Tuning a minibinder against a DUF305 protein

The target is a DUF305 domain-containing protein from Pseudomonadota: MQKTPNAAPHSHEASTTSSLGNSEASEAYRRVNERMHKDMMTDATGDADVDFMRGMIPHHQGAIDMAKVALQYGKDPIVRALAEDVIRAQEGEITMMQEWLDARVS

The starting design is an 89-residue minibinder: SNNMSPEEEFYYFLVNDYAWDAYMAARYGYGELARMALERAEDAYKQFVEEFGPDDPAVKEAREAAEAIVKKTEKELEKVDAKEKKKKS

Backbone model:
Amino acid sequence: MQKTPNAAPHSHEASTTSSLGNSEASEAYRRVNERMHKDMMTDATGDADVDFMRGMIPHHQGAIDMAKVALQYGKDPIVRALAEDVIRAQEGEITMMQEWLDARVS
Amino acid sequence: SNNMSPEEEFYYFLVNDYAWDAYMAARYGYGELARMALERAEDAYKQFVEEFGPDDPAVKEAREAAEAIVKKTEKELEKVDAKEKKKKS
Repeated sequence: MQKTPNAAPHSHEASTTSSLGNSEASEAYRRVNERMHKDMMTDATGDADVDFMRGMIPHHQGAIDMAKVALQYGKDPIVRALAEDVIRAQEGEITMMQEWLDARVS
Repeated sequence: SNNMSPEEEFYYFLVNDYAWDAYMAARYGYGELARMALERAEDAYKQFVEEFGPDDPAVKEAREAAEAIVKKTEKELEKVDAKEKKKKS
């Protein structure tokens, strides 16, 4: 039985907005979600550890990109601080996963 | 309507993204990573509730979506736990 990597959309689809900022933010989130899903669609190698790491890196990049949207459009300092924390944590994890992958290829 | 502020949309995404991380980790056999990601989802959800309240429509939607993913994750973790018992025995 073959597994196809696929993730359900993570962002909420906005049907109505109360301001231009909200509409622009919703569109930005949607674009990040679409790009993330496209980047997660890779052929399986058959090595479960490699396939996991390769799928998780674009997923983490998606979280970073969503946090950047929150920093661009969000005004609440608590949310902005969370977004900054997410970026730092997720960048660190991507580095670790990439180093893991690089070590196995070399 | 279901208009979400940029802050609500970020929280909604984050809760569901961590829940999805947990599911993927569990599906690939990484039980400890899956449980860590579930904790991250719960922590993000608690912060979302603290800022916007439990009656906020986006909070309710995030909970419902994440619960579906968490249920799938728990089923996968049962498989992971069973496999790990066999390897240790």

The site lies across the target's helices. It includes a hydrophobic patch around Met66, Val79 and Leu82, a polar side chain at His59, the aromatic ring of Phe52, and the acidic residues Asp49, Asp76 and Glu93. The binder meets it mainly with its first helix, helped by the following loop and second helix.

All structures and binding outcomes here are predicted from modeled complexes, not measured. Each step mutates the best design so far, and its mutations carry forward only if the variant ranks higher.

1. What happens with Pro6 to Asn and Asp17 to Glu? The binder's Pro6 rests against target Ala25 and Tyr73 and makes a backbone hydrogen bond to Tyr29, while its Asp17 hydrogen-bonds to target His10 and His59. Prediction: The variant ranks far lower. Asn6 keeps only target Tyr73, and Glu17 holds target His59 but trades His10 for Met36. Binder Glu7 also loses a hydrogen bond to the target's backbone. The start of the helix may be less well seated, though either mutation could be responsible.

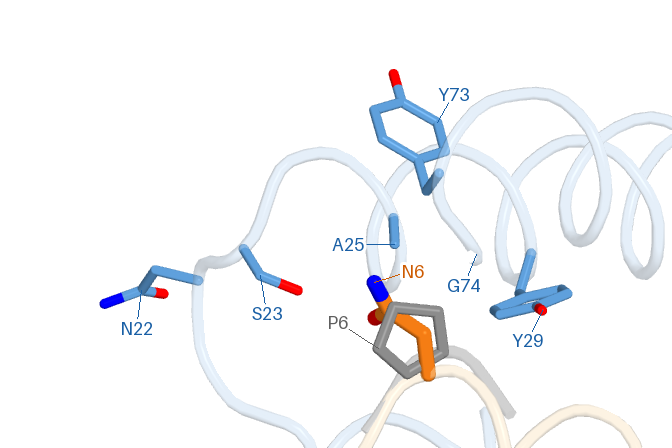
Pro6 to Asn near target Ala25, Tyr29 and Tyr73, with the old side chain gray, the new one orange and target residues blue. Here and below, any dashes link polar atoms that lie close in one sampled model; the discussion ignores those that don't recur across predictions.

2. Does Asn3 to His make a difference? Asn3, in the binder's opening loop, only grazes target Ser18. Prediction: The two designs score about the same. His3 finds no lasting partner, and binder Trp20 loses contact with target His59. This loop position probably contributes little.

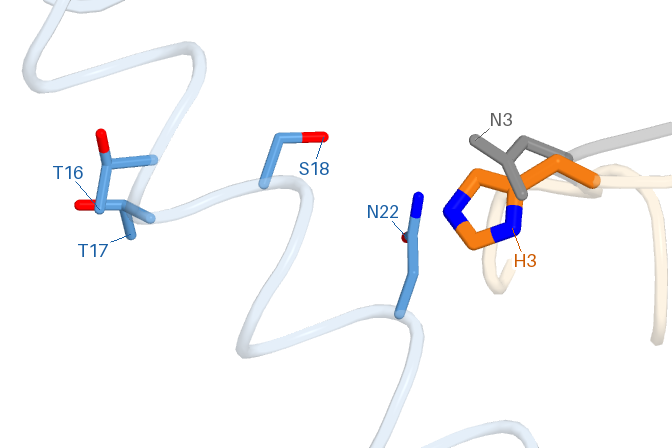
Asn3 to His near target Thr17, Ser18 and Asn22.

3. How about Ser1 to Glu with Pro6 to Gln? Ser1 has no regular contact with the target, while Pro6 meets target Ala25, Tyr29 and Tyr73. Prediction: This is a much poorer predicted binder. Glu1 stays free and Gln6 retains only target Tyr73. The binder moves, and its Tyr18 gains a hydrogen bond to target Gln90. Losing proline's compact, rigid ring is the likelier cause, although it is not tested alone.

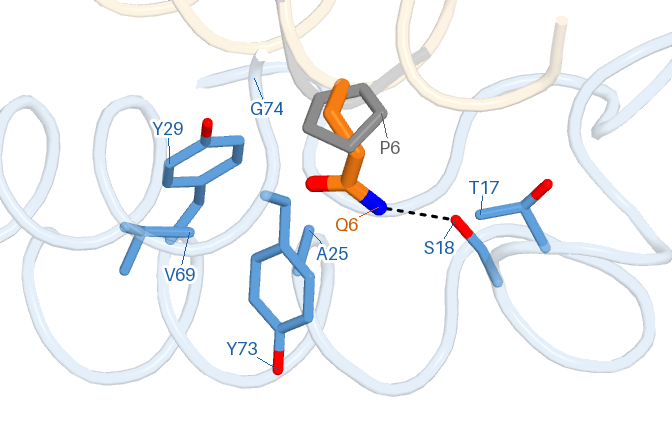
Pro6 to Gln beside target Ala25, Tyr29 and Tyr73.

4. What does Glu61 to Ser do? Glu61 sits in the binder's third helix, without a consistent target partner. Prediction: The ranking is essentially unchanged. Ser61 has no partner either, which probably explains the tolerance.

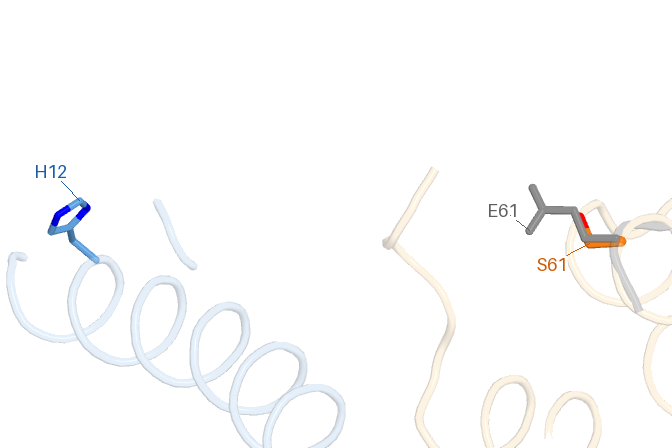
Glu61 to Ser, shown with target His12.

5. What follows from Ala25 to Met? The binder's Ala25, late in the first helix, lies against target Phe52. Prediction: The variant scores far below the best design so far. Met25 touches the same ring, so the contacts alone do not explain the drop. The space may suit a methyl group better than a long, flexible chain.

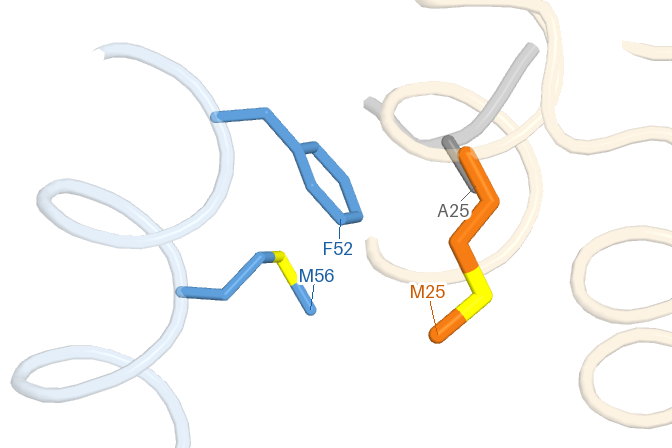
Binder Ala25 to Met beside target Phe52 and Met56.

6. How do Tyr12 to Phe and Glu51 to Tyr fare? Tyr12 makes no lasting target contact. Glu51, in the second helix, touches target Ile78 and sits near the like charge of target Asp76. Prediction: Modeled affinity is lower. Phe12 remains unengaged, Tyr51 keeps target Ile78, and the binder repositions so that its Phe10 reaches target Val86. Removing an apparent repulsion brings no net gain, and the contacts do not show why.

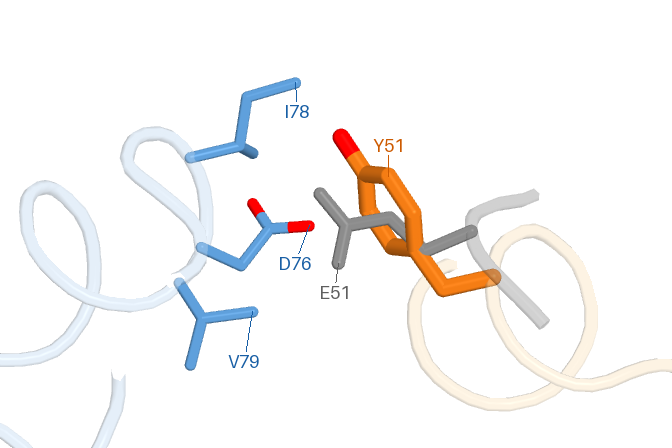
Glu51 to Tyr near target Asp76, Ile78 and Val79.

7. What is the effect of Arg40 to Asn? Arg40 extends from the second helix to form a salt bridge with target Glu93. Prediction: The design ranks much lower. Asn40 no longer engages the target, most likely because a short, neutral amide supplies neither the reach nor the charge of arginine.

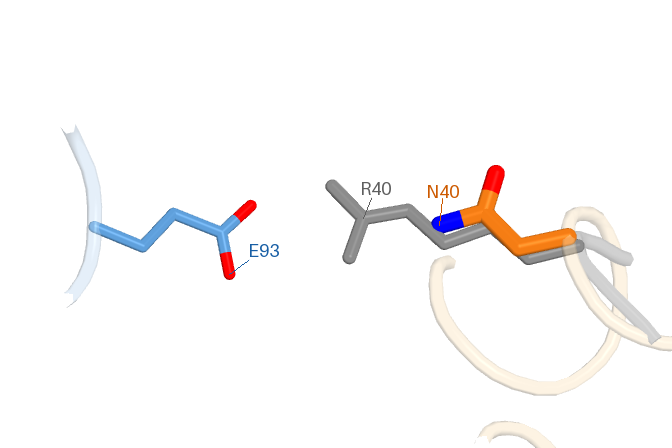
Arg40 to Asn, shown with target Glu93.

8. Does Phe13 to Trp change things? Phe13, on the first helix, nestles among target His10, Met36, Ala63 and Met66. Prediction: It scores roughly level with the best design so far. The binder settles differently, with Trp13 against target Asn33 and Met66. The site seems able to accommodate a larger aromatic ring without benefiting from it.

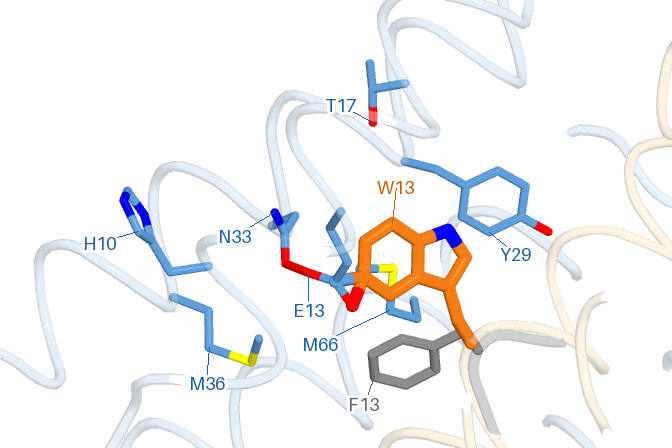
Phe13 to Trp among target His10, Asn33, Met36 and Met66.

9. What about Asn3 to Ser with Phe13 to Ile? Asn3 brushes target Ser18, and Phe13 contacts target His10, Met36, Ala63 and Met66. Prediction: The pair makes a poorer predicted binder. Ser3 is unengaged, and Ile13 meets target Tyr29 and Met66 as the binder moves. Since position 3 tolerates histidine and position 13 tolerates tryptophan, the missing aromatic ring at 13 is a plausible but unproven cause.

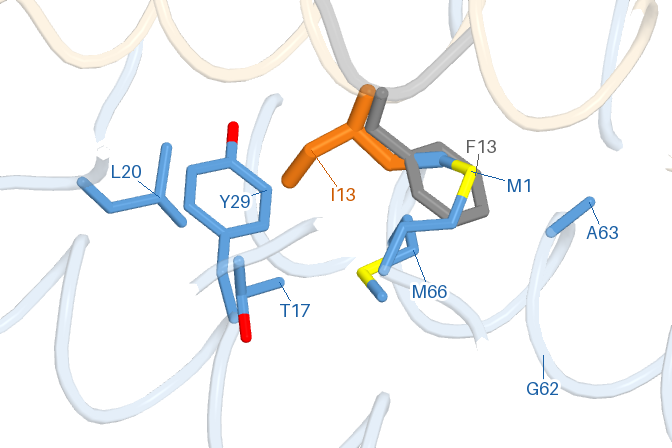
Phe13 to Ile near target Tyr29, Ala63 and Met66.

10. Where do Asp17 to Glu and Gln47 to Asn lead? Asp17 hydrogen-bonds to target His10 and His59, while Gln47, on the second helix, skims target Ile78 and Leu82. Prediction: This variant ranks lower. Glu17 again keeps target His59 and exchanges His10 for Met36, and Asn47 falls out of contact. Glutamate's extra length may fit less well, but both of its appearances come with another mutation.

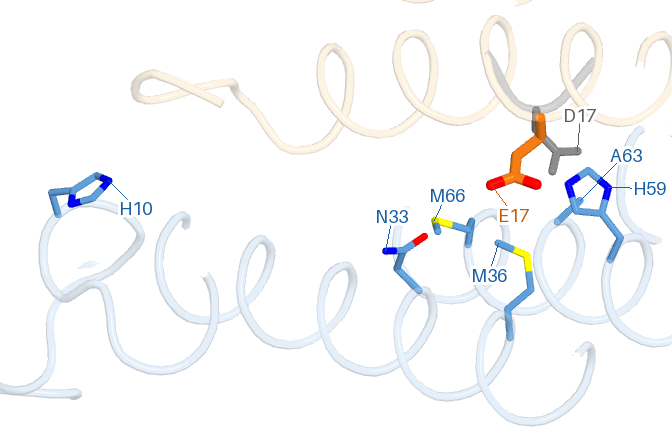
Asp17 to Glu near target His10, Met36 and His59.

11. What comes of Asn2 to Asp and Tyr30 to Ile? Asn2 has no regular partner. Tyr30, in the loop after the first helix, hydrogen-bonds to target Asp49 and leans on Phe52. Prediction: Computed affinity is far lower. Asp2 stays free, while Ile30 keeps target Phe52 but has no polar group to offer Asp49. That missing bond probably contributes, though the added charge at position 2 cannot be excluded.

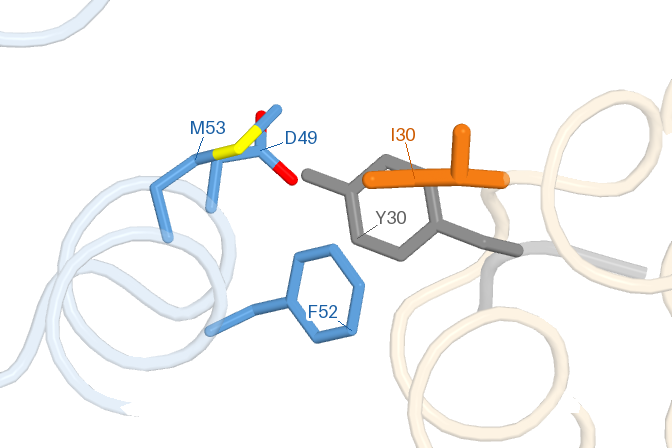
Tyr30 to Ile beside target Asp49 and Phe52.

12. How does the design respond to Pro6 to Trp and Tyr11 to His? Pro6 sits against target Ala25 and Tyr73, and Tyr11 covers target Val79 and Leu82. Prediction: It scores far below the best design so far. The binder cannot be placed reliably, so its new contacts are unknown. Extra bulk at position 6 and a smaller, more polar ring at 11 could each disturb the fit.

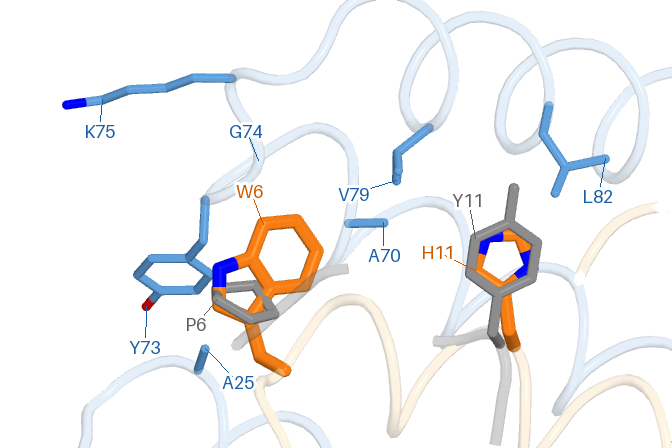
Pro6 to Trp and Tyr11 to His, shown with target Ala25, Tyr73, Val79 and Leu82.

13. What do Glu7 to Thr and Glu51 to Ala bring? Glu7 lies against target Gly74, Asp76 and Val79 and hydrogen-bonds to the backbone of Lys75 and Asp76. Glu51 touches target Ile78, close to Asp76. Prediction: The result is a much poorer predicted binder. Thr7 keeps only target Val79, and Ala51 loses contact. Threonine is probably too short to reach the target's loop backbone, though the lost packing at 51 may also count.

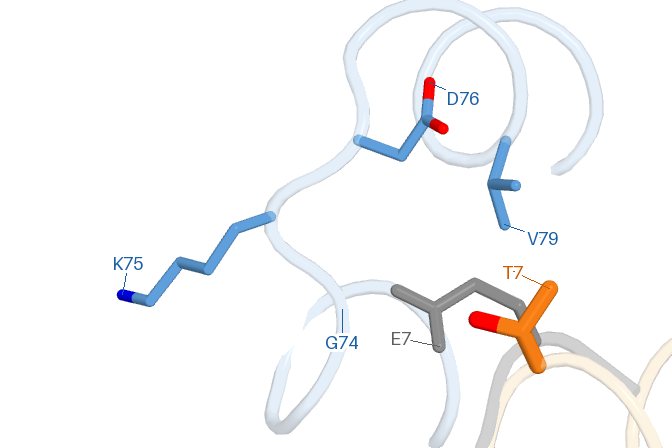
Glu7 to Thr beside target Gly74, Lys75, Asp76 and Val79.

14. How do Phe10 to Tyr and Glu51 to Met play out? Phe10 sits among target Met66, Ala67, Ala70, Leu82 and Ala83, and Glu51 lies by target Asp76 and Ile78. Prediction: Together they rank lower. Tyr10 adds target Tyr29, and Met51 touches target Asp76, Ile78 and Val79. The binder moves, its Phe13 trading target Ala63 for Tyr29. A hydroxyl may be costly in such a nonpolar pocket, but the two mutations are not separated.

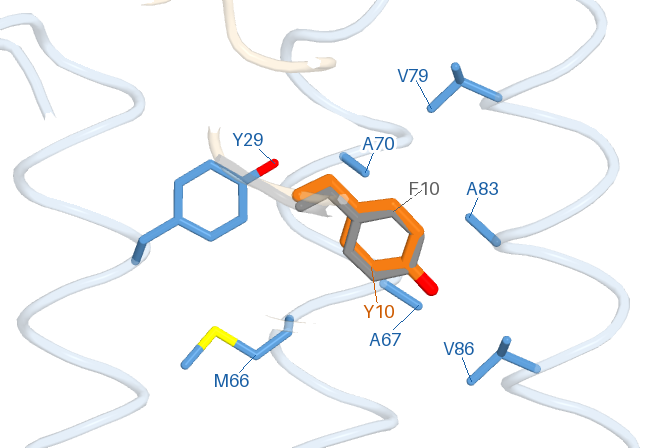
Phe10 to Tyr among target Tyr29, Met66, Ala67, Ala70 and Ala83.

15. What does Glu7 to Leu do on its own? Glu7 hydrogen-bonds to the target's loop backbone at Lys75 and Asp76. Prediction: Expected affinity is much lower. No dependable arrangement of the complex emerges. Leucine's side chain cannot form hydrogen bonds, so this result and the threonine variant both suggest that the loop needs a polar group with enough reach.

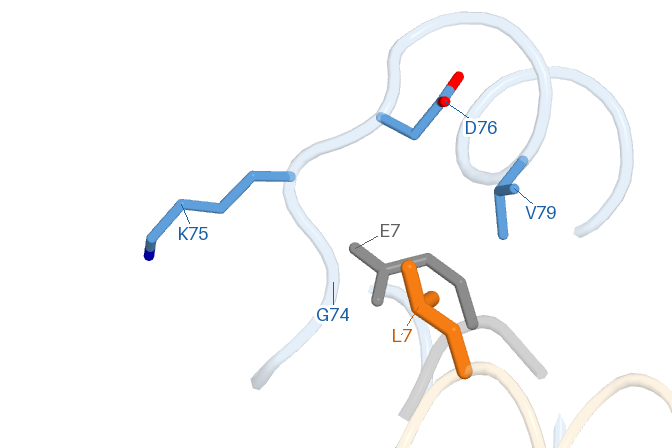
Glu7 to Leu, shown with target Lys75, Asp76 and Val79.

16. What happens with Trp20 to Glu? Trp20, midway along the first helix, contacts target Ala7, His10 and His59. Prediction: The variant scores above the best design so far and takes its place. Glu20 only brushes target His59, but binder Met24 now lies against target Met40 and Gly55. Removing the bulky ring may let this part of the helix settle more snugly. Glu20 carries forward.

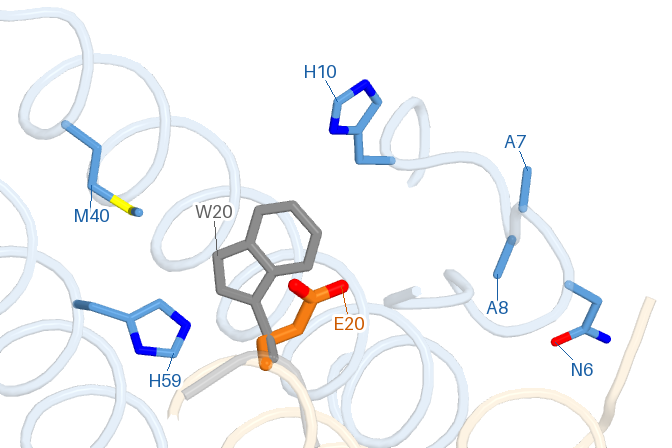
Trp20 to Glu near target Ala7, His10, Met40 and His59.

17. Does Tyr30 to Phe matter? Tyr30 still hydrogen-bonds to target Asp49 and rests on Phe52. Prediction: It ranks lower than the Glu20 design. Phe30 touches both target residues but makes no hydrogen bond. Because only the hydroxyl is removed, this points to the value of a polar partner for target Asp49.

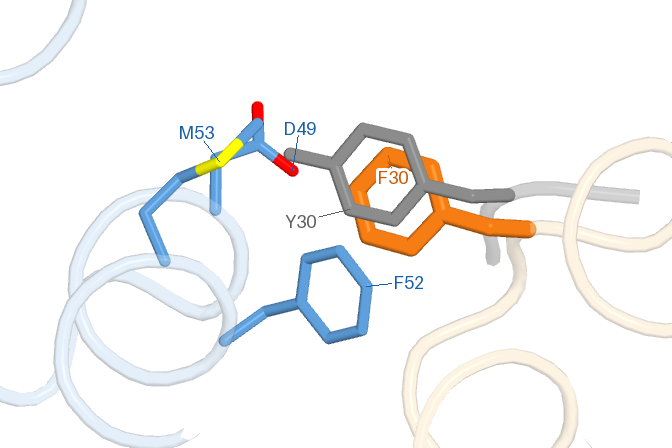
Tyr30 to Phe beside target Asp49 and Phe52.

18. What about Asp17 to Asn with Tyr30 to Lys? In the best design so far, Asp17 touches and hydrogen-bonds to target His59, and Tyr30 engages target Asp49 and Phe52. Prediction: This is a better predicted binder, and both mutations are kept. Asn17 preserves the bond to target His59, while Lys30 forms a salt bridge with target Asp49 and still lies along Phe52. The new charge pair is an appealing explanation, but neutralizing position 17 may also help.

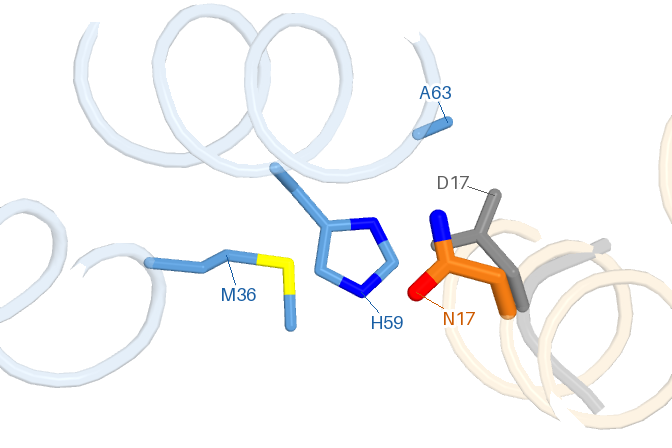
Asp17 to Asn near target Met36, His59 and Ala63.

19. How do Phe10 to Tyr and Leu14 to Arg fare? Phe10 contacts target Tyr29, Met66, Ala67, Ala70, Leu82 and Ala83. Leu14, one turn along, meets target Leu82 and Val86. Prediction: The pair scores far below the best design so far. The model gives no trustworthy placement from which to read contacts. A hydroxyl and a charge probably suit this hydrophobic surface poorly, though their shares are unknown.

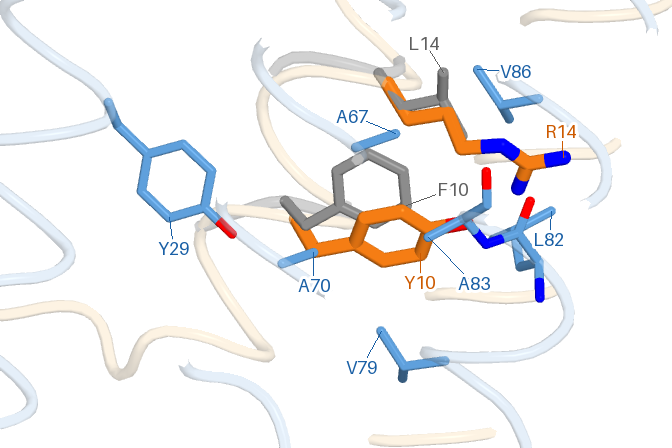
Phe10 to Tyr and Leu14 to Arg, overlaid on the earlier design's pose, near target Ala67, Ala70, Leu82 and Val86.

The best design overall comes from step 18 and carries Asp17 to Asn, Trp20 to Glu and Tyr30 to Lys: SNNMSPEEEFYYFLVNNYAEDAYMAARYGKGELARMALERAEDAYKQFVEEFGPDDPAVKEAREAAEAIVKKTEKELEKVDAKEKKKKS

It ranks higher than the starting design, and its interface is predicted with confidence.

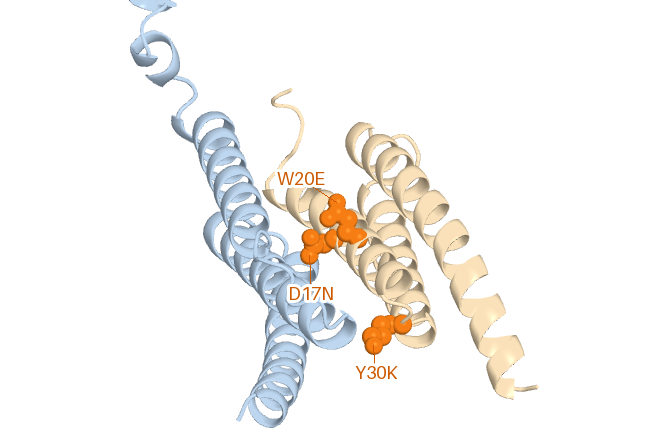
The whole final complex, with the target pale blue, the binder pale orange and side chains that differ from the start as orange spheres.

So what does this target want from a binder? The predictions favor a helix with a nonpolar face, here Phe10, Tyr11, Phe13 and Leu14, over the target's patch around Met66 and Leu82. Position 13 accepts either phenylalanine or tryptophan. Further along the binder, they favor a small Ala25 against target Phe52, and glutamate over tryptophan at 20, with binder Met24 reaching target Met40 and Gly55.

Around that core, the predictions favor well-matched polar partners: binder Glu7 for the target's Lys75 and Asp76 backbone, Arg40 for target Glu93, and a hydrogen-bond donor or positive charge at 30 for target Asp49. Single mutations support the importance of each of these positions. The evidence for Pro6, for Asn17 at target His59 and for lysine in particular at 30 comes only from paired changes.

The predictions argue against removing those polar links or placing a long side chain at 25. Less directly, they disfavor replacing Pro6, lengthening position 17 and adding polarity to the nonpolar face. Neither extra contacts nor removal of the like charge at Glu51 guarantees higher predicted affinity.